# Designing a minibinder against a DUF2442 protein

The target was a DUF2442 domain-containing protein from Chromatiaceae.

Target sequence: MRIAEIIHLENHVLLVASEDGAMGLFDIKPYLTGEVFAALQDDDEFTAVHNGGSFIEWACSADLSADTIEAHLIPAPPEIVQQFARRRHHAARSTG

Starting binder: SMSLEEVLDMMLDVAMSRAENSKKKGNPIYKQQKKIFKELMNILFEIIKEKDLSKEELEKAQRVLKALKYLVSKKEAKDIDELLEIVEKKLNQ

Backbone model:
Amino acid sequence: MRIAEIIHLENHVLLVASEDGAMGLFDIKPYLTGEVFAALQDDDEFTAVHNGGSFIEWACSADLSADTIEAHLIPAPPEIVQQFARRRHHAARSTG
Amino acid sequence: SMSLEEVLDMMLDVAMSRAENSKKKGNPIYKQQKKIFKELMNILFEIIKEKDLSKEELEKAQRVLKALKYLVSKKEAKDIDELLEIVEKKLNQ
Repeated sequence: MRIAEIIHLENHVLLVASEDGAMGLFDIKPYLTGEVFAALQDDDEFTAVHNGGSFIEWACSADLSADTIEAHLIPAPPEIVQQFARRRHHAARSTG
Repeated sequence: SMSLEEVLDMMLDVAMSRAENSKKKGNPIYKQQKKIFKELMNILFEIIKEKDLSKEELEKAQRVLKALKYLVSKKEAKDIDELLEIVEKKLNQ
């Protein structure tokens, strides 16, 4: 999987969009007990995430491969998918 | 007066906008969106408690409320769970 977009949501959940157009939810809470990821319990650390395409990385240097994310991704609710599509379409028109 | 569908659509829009803008928590837009969401939540409580809603309307509210739980704080999620209980009771009548 190649990641097109990452959006941090509430409660340590990420909304993940792949380059093929699929969207899913990824919950990082199971990783927070790990020494490398423990800092992400702080919301400021959790929101400091960036997309590397084949991985994601936080400012604290925690990282996850796109393959790991794909393996635990759950389908995003259609209501969320539709709303993000609407918002992205609206933003493109506003710049035009 | 706002319809159920209008309130649900606005809540989704505000919650998604908050997520996209929440990278800077001191952001005035984020604070305003949190306030607007609270106002919409109060209106939704009123609609769900007091209006005679169809099965289709209740089912849509349930789907949107479940989706909103991914977009909101833990405190807001407690209010959503309360609404979900009311919706589920009405669906099971």

All structures and shifts in binding described here were computed, and none was checked by experiment.

## Helix 1, from target His8 to Arg87

Trial 1, A19G/K74R, left predicted binding about the same. Binder Ala19 had only brushed target Ile7, His8 and Leu9, whereas Gly19 made a backbone hydrogen bond to His8. Binder Arg18 gained a salt bridge to target Glu10, and position 74 lost a faint contact with target Asn11. The new polar contacts brought no net benefit, and the starting design remained the running best.

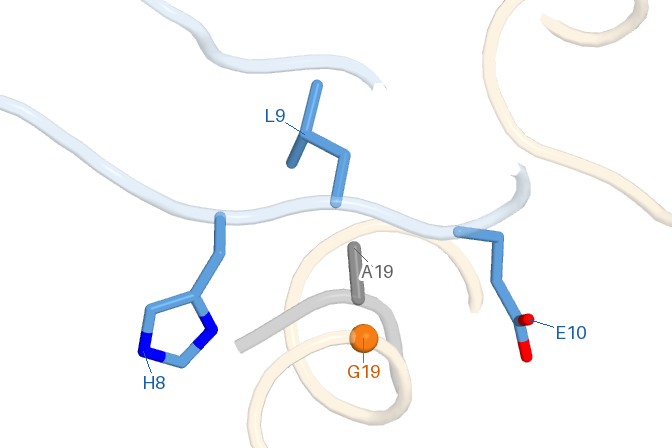
A19G near target His8, Leu9 and Glu10, with the old binder overlaid on the new pose, the old side chain gray, the new residue orange and target residues blue. Here and below, any dashes link polar atoms that lie close in one sampled model; some don't hold up in repeat predictions, and the text doesn't count them.

Trial 2, S17D, also scored level with the start and was not kept. Binder Ser17 had hydrogen-bonded to target Arg87, and Asp17 lay against the same arginine in a salt bridge. Either polar partner apparently served about equally well.

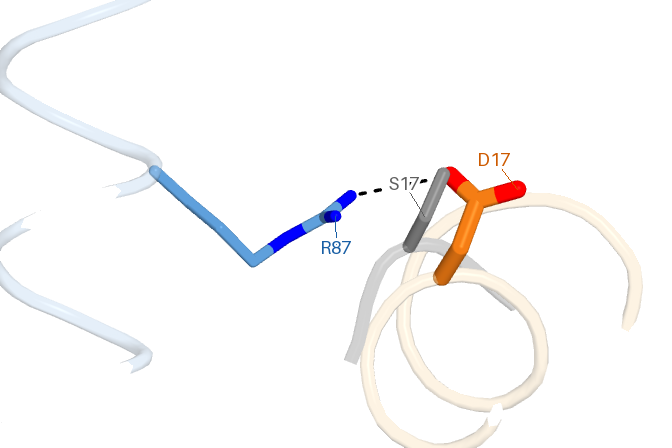
S17D beside target Arg87.

Trial 3, M16F/S17D/R63N, was predicted to improve binding. Binder Met16 had rested against target Gln83, Phe84 and Arg87; Phe16 kept these and also reached Ile7, Leu15 and Ile80, spanning hydrophobic residues of the target's strands and helix. Binder Asn63 gave up the salt bridge that arginine had made with target Glu79. Since S17D alone had been neutral, the aromatic ring was the likeliest source of the gain, though it was not separated from R63N. All three substitutions were carried forward.

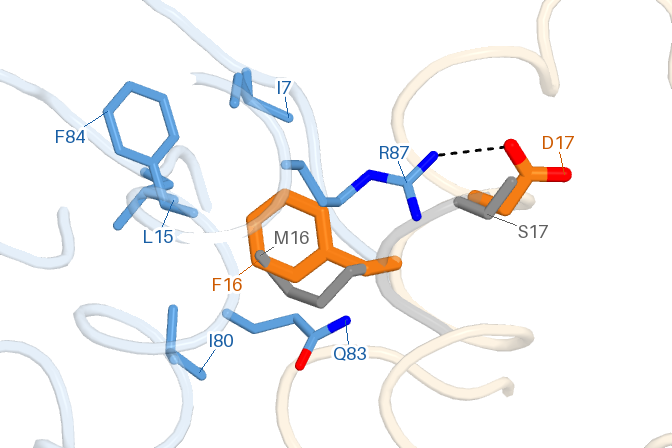
M16F and S17D with target Ile7, Leu15, Ile80, Gln83, Phe84 and Arg87.

## Helices 1 and 3 around target Ile80, and the binder's loops

Trial 4, V64T/A67I/V72T, scored far below the running best, and the binder could not be placed reliably on the target. Binder Ala67 had sat against target Pro77 and Ile80, while the two valines had made only glancing contacts. A branched isoleucine may have been too bulky for that spot, but there was no trustworthy structure in which to check.

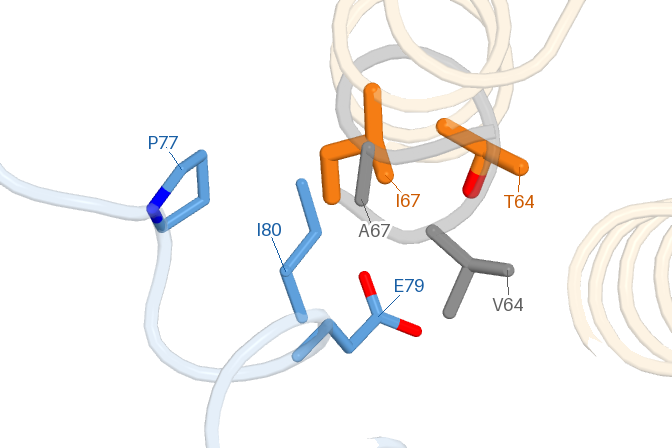
A67I and V64T with target Pro77, Glu79 and Ile80.

Trial 5, F16V/K23S/L71I/S73F, was strongly disfavored by the calculation. Binder Val16 still met the target helix at Gln83, Phe84 and Arg87 but fell short of Ile7, Leu15 and Ile80. Binder Ile71 kept leucine's contacts with target Leu9 and Ile80, and positions 23 and 73 stayed marginal. Losing the ring was the most visible change, although binder Lys25 also lost its salt bridge to target Asp43.

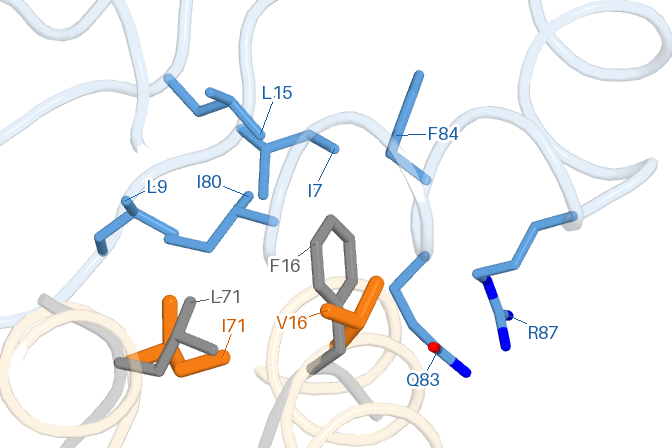
F16V and L71I with target Ile7, Leu9, Leu15, Ile80, Gln83, Phe84 and Arg87.

Trial 6, L12I/F16L, gave a poorer predicted binder. Binder Ile12 lay against target Gln83, as leucine had. Binder Leu16, however, retained only target Gln83 and Arg87, losing the ring's hydrophobic partners, and binder Tyr70 came away from target Ile80. This suggested that position 16 needed reach and shape as well as hydrophobicity.

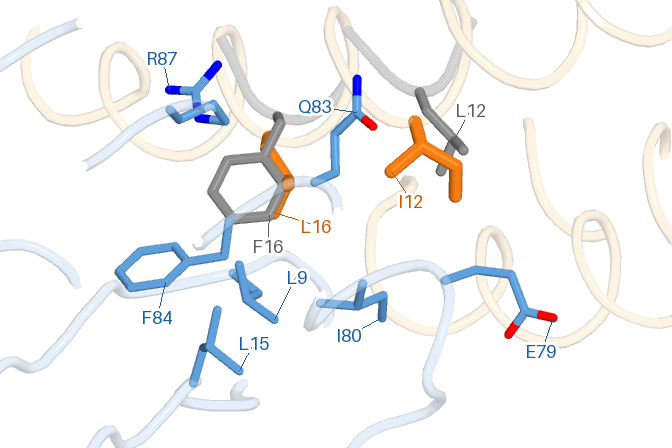
F16L and L12I amid target residues including Leu15, Ile80, Gln83, Phe84 and Arg87.

Trial 7, K51S, made no appreciable difference to predicted binding. Neither residue at this binder loop position engaged the target. A backbone hydrogen bond from binder Val72 to target Asn11 appeared without evident benefit, and the trial 3 design remained the running best.

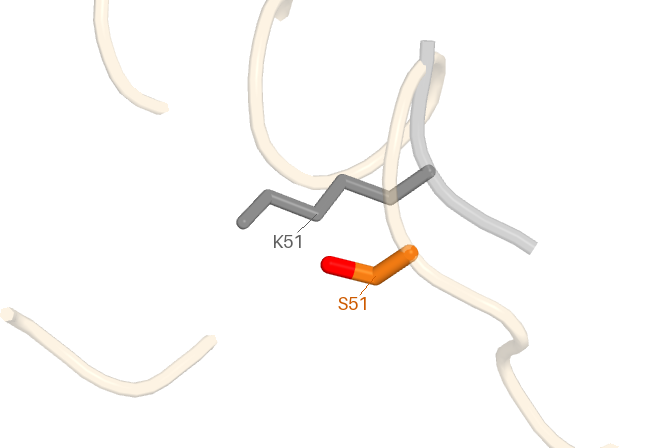
K51S, with no target residue near enough to be drawn.

Trial 8, F16L/R18W/A67P/K74R, was expected to reduce affinity sharply, and yielded no dependable model of the complex. Binder Arg18 and Lys74 had had little to do with the target, so suspicion fell on the other sites. Leu16 had already appeared in a disfavored design, and a proline at 67, lacking an amide hydrogen, could have distorted helix 3 where it met target Pro77 and Ile80.

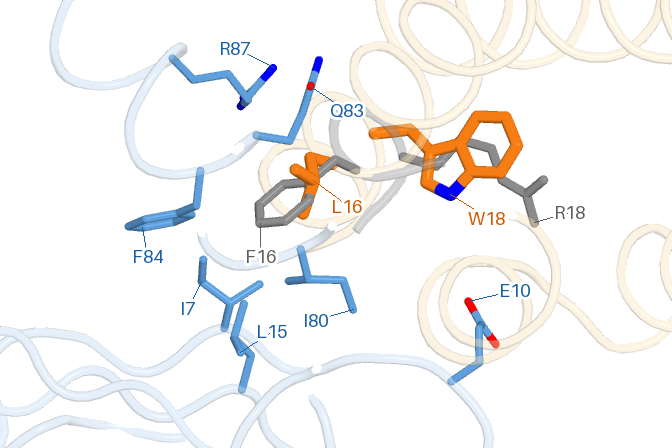
F16L and R18W with target Ile7, Glu10, Leu15, Ile80, Gln83, Phe84 and Arg87.

## The charged rim and the adjoining hydrophobic surface

Trial 9, N27S/I29E/K60R/K66Q, scored above the running best. None of the original residues had held a stable contact with the target, and among their replacements only Arg60 did, forming a salt bridge to target Glu79. Elsewhere, binder Leu12 reached that glutamate and binder Val72 hydrogen-bonded to target Asn11, while other contacts lapsed, including binder Phe16 with target Ile7 and binder Glu20 with target Arg87. The new salt bridge may have helped, but it was not tested alone. All four substitutions were carried forward.

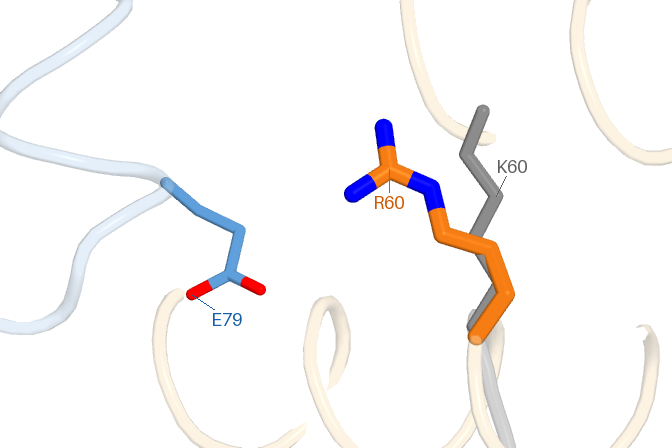
K60R beside target Glu79.

Trial 10, E20A/Y70K, was predicted to impair binding severely. Binder Glu20 had lain against target Ile7 and paired with Arg88, whereas alanine hardly reached the surface. Binder Lys70 kept tyrosine's contacts with target Leu25 and Ile80 but lost Pro77, and put a charge beside a nonpolar patch. Binder Asp13 and Asp17 also lost their salt bridges to target Arg87. Either substitution could have been responsible.

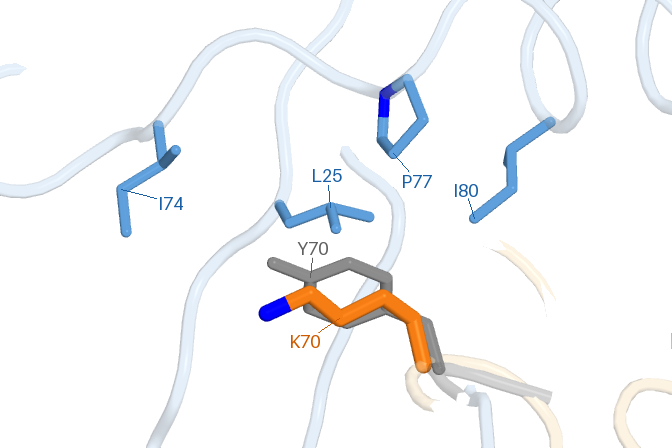
Y70K with target Leu25, Ile74, Pro77 and Ile80.

Trial 11, D17W/E20M/A67I, produced a much poorer predicted binder. Binder Trp17 found nothing to replace aspartate's salt bridge with target Arg87, and binder Met20 exchanged an ion pair with target Arg88 for packing against Phe84 and Arg88. At binder position 67, contact moved from target Pro77 to Glu79 and Ile80, while binder Phe16 lost target Leu15. Removing acids and adding bulk may together have shifted how the helices sat.

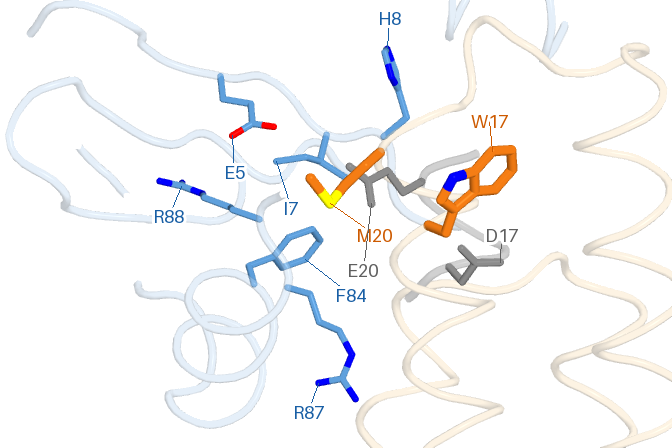
E20M and D17W with target Glu5, Ile7, His8, Phe84, Arg87 and Arg88.

Trial 12, F16Y/S22T/K25R/L71A, scored far below the running best, with a binding mode too uncertain to interpret. Tyrosine would have brought a hydroxyl into the largely nonpolar site of binder Phe16, and alanine would have removed most of the side chain that met target Leu9 and Ile80. Both were plausible causes, though the milder substitutions also involved interface residues: binder Ser22 had bonded to target His8, and binder Lys25 to target Asp43.

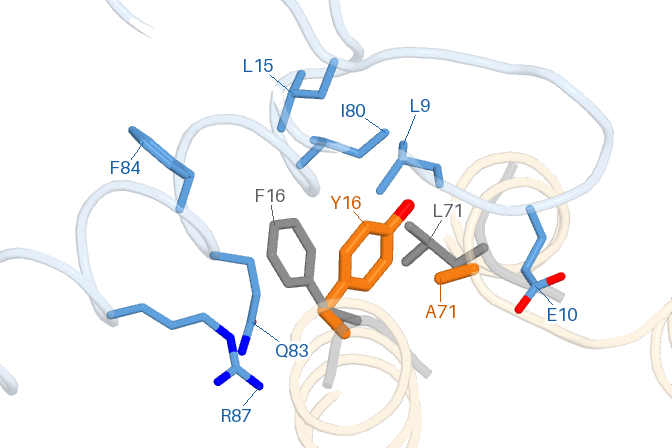
F16Y and L71A with target Leu9, Glu10, Leu15, Ile80, Gln83, Phe84 and Arg87.

Trial 13, L12N/E20Y/S22Q/V64N, was neither favored nor disfavored by the calculation, and was not kept. Binder Asn12 still met target Gln83, and binder Tyr20 lay against target Ile7 and Arg87 instead of pairing with Arg88. Binder Gln22 touched target His8 without serine's hydrogen bond. Binder Asn64 settled against target Glu79, which lost its salt bridge to binder Arg60. These sites seemed tolerant as long as contact was maintained, although gains and losses could have cancelled.

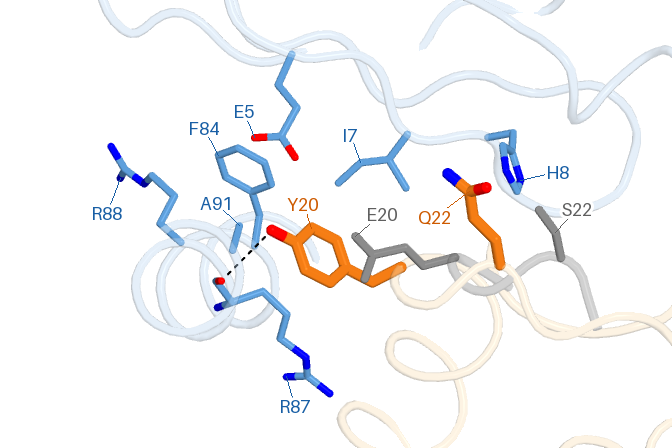
E20Y and S22Q amid target residues including Ile7, His8, Phe84, Arg87 and Arg88.

## Helix 1 along target Gln83, Arg86 and Arg87

Trial 14, D9T/D13N, was expected to reduce affinity greatly. Binder Asp9 had formed a salt bridge with target Arg86, and binder Asp13 with target Arg87. Threonine made no lasting contact, and asparagine hydrogen-bonded to target Gln83 instead. Because side-chain size changed little, lost charge complementarity was the natural explanation, though the share of each aspartate was unresolved.

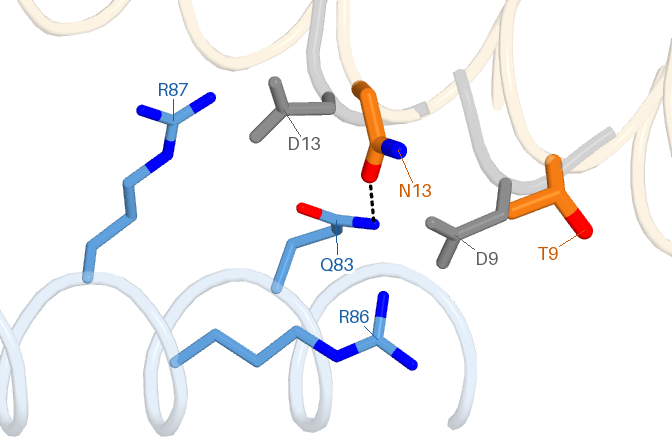
D13N and D9T with target Gln83, Arg86 and Arg87.

Trial 15, D17I, was predicted to impair binding. Binder Ile17 still leaned on target Arg87 but could not form aspartate's salt bridge, and a new pairing of binder Glu20 with that arginine did not compensate. Given that serine had earlier matched aspartate, position 17 appeared to need a polar partner for the guanidinium group, not necessarily a charged one.

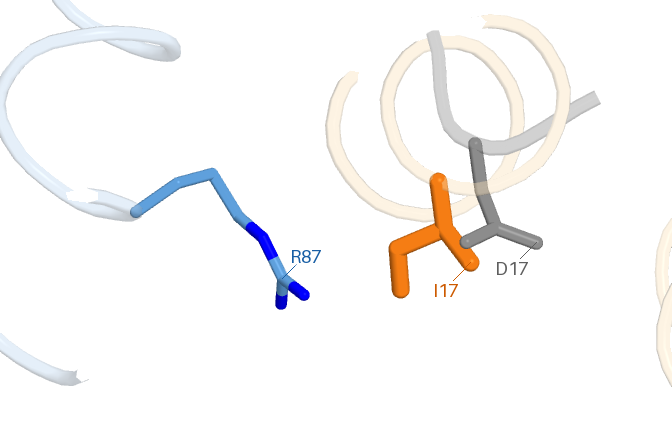
D17I beside target Arg87.

Trial 16, L12G/S22A, scored below the running best. Binder Leu12 had covered target Glu79 and Gln83, while glycine only grazed Gln83 and may have loosened helix 1. Binder Ala22 could not hydrogen-bond to target His8, and binder Arg60 lost its salt bridge to target Glu79. Those polar contacts had also vanished in trial 13 at no net cost, which made the glycine the likelier cause.

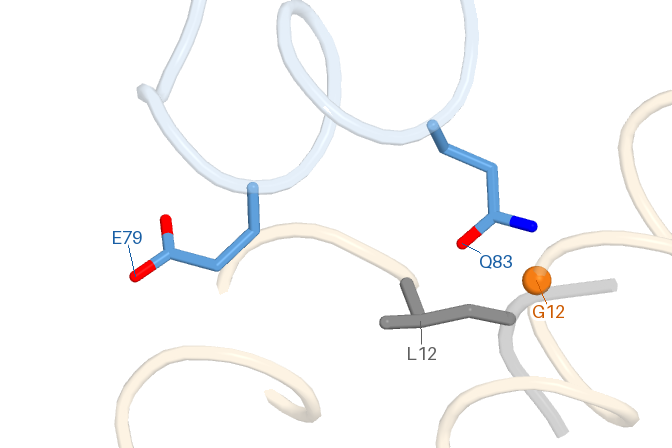
L12G with target Glu79 and Gln83.

## Around target His8, Leu9 and Thr47

Trial 17, L71F, was expected to enhance affinity. Binder Phe71 met the same target residues as leucine, Leu9 and Ile80, and the larger ring presumably filled the space between them more fully. Binder Phe16 also regained target Ile7 and Ile80, although some peripheral contacts went, including the hydrogen bond from binder Ser22 to target His8. As a lone substitution, L71F could be credited with the gain, and it joined the running best.

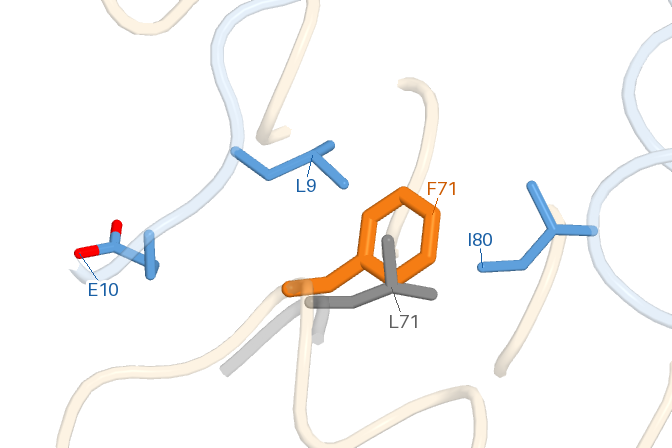
L71F with target Leu9, Glu10 and Ile80.

Trial 18, A15G/K23G, was favored by the calculation. Binder position 15 stayed clear of the target before and after, and Gly23 gave up most of lysine's contact with target Thr47. Binder Ser22 recovered its hydrogen bond to target His8, and binder Glu20 no longer sat close to the like-charged target Glu5, though binder Asp13 lost a hydrogen bond to target Gln83. The glycines' own contacts did not explain the result; a small backbone adjustment was one possibility. Both were kept.

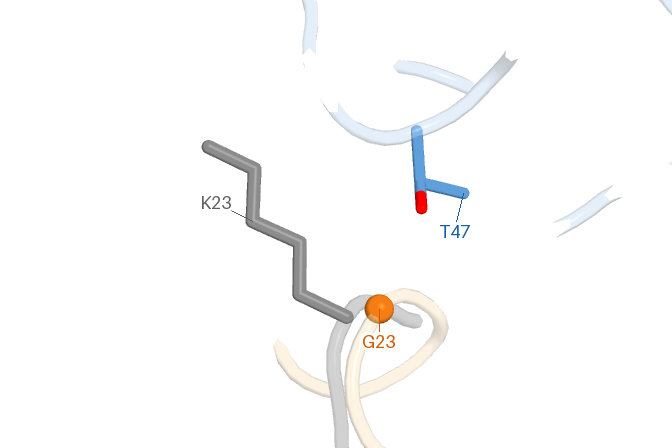
K23G beside target Thr47.

## The interface as a whole

The best design overall came from trial 18 and carried A15G/M16F/S17D/K23G/N27S/I29E/K60R/R63N/K66Q/L71F. It was a far better predicted binder than the start, and its interface was modelled with confidence.

Final binder: SMSLEEVLDMMLDVGFDRAENSGKKGSPEYKQQKKIFKELMNILFEIIKEKDLSKEELERAQNVLQALKYFVSKKEAKDIDELLEIVEKKLNQ

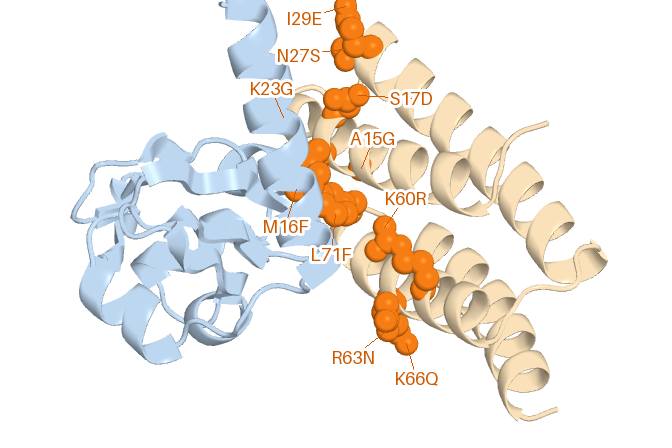
The final complex, with the target pale blue, the binder pale orange and side chains that differ from the start as orange spheres.

The predictions favored an aromatic center on the binder. Phe16 spanned target Ile7, Leu15, Ile80 and Phe84, Phe71 met target Leu9 and Ile80, and Tyr70 covered target Val13, Leu25, Pro77 and Ile80, with the small binder Ala67 alongside. Next to this center they favored an acidic stripe on helix 1: Asp9 facing target Arg86, and Asp13 and a polar residue at 17 facing target Arg87. In the final model, binder Glu20 also paired with target Arg87, binder Ser22 with target His8, and binder Lys25 with target Glu10 and Asp43. A salt bridge to target Glu79 appeared dispensable, since the final design had none.

The calculation disfavored a hydrophobic isoleucine at binder position 17 and the joint removal of the charges at 9 and 13. It also disfavored every design with valine, leucine or tyrosine at 16, isoleucine or proline at 67, lysine at 70, alanine or isoleucine at 71, or glycine at 12, although these always came with other substitutions. On this evidence, the preferred binder filled the target's hydrophobic patch with phenylalanines at 16 and 71 and met the neighboring arginines with carboxylates.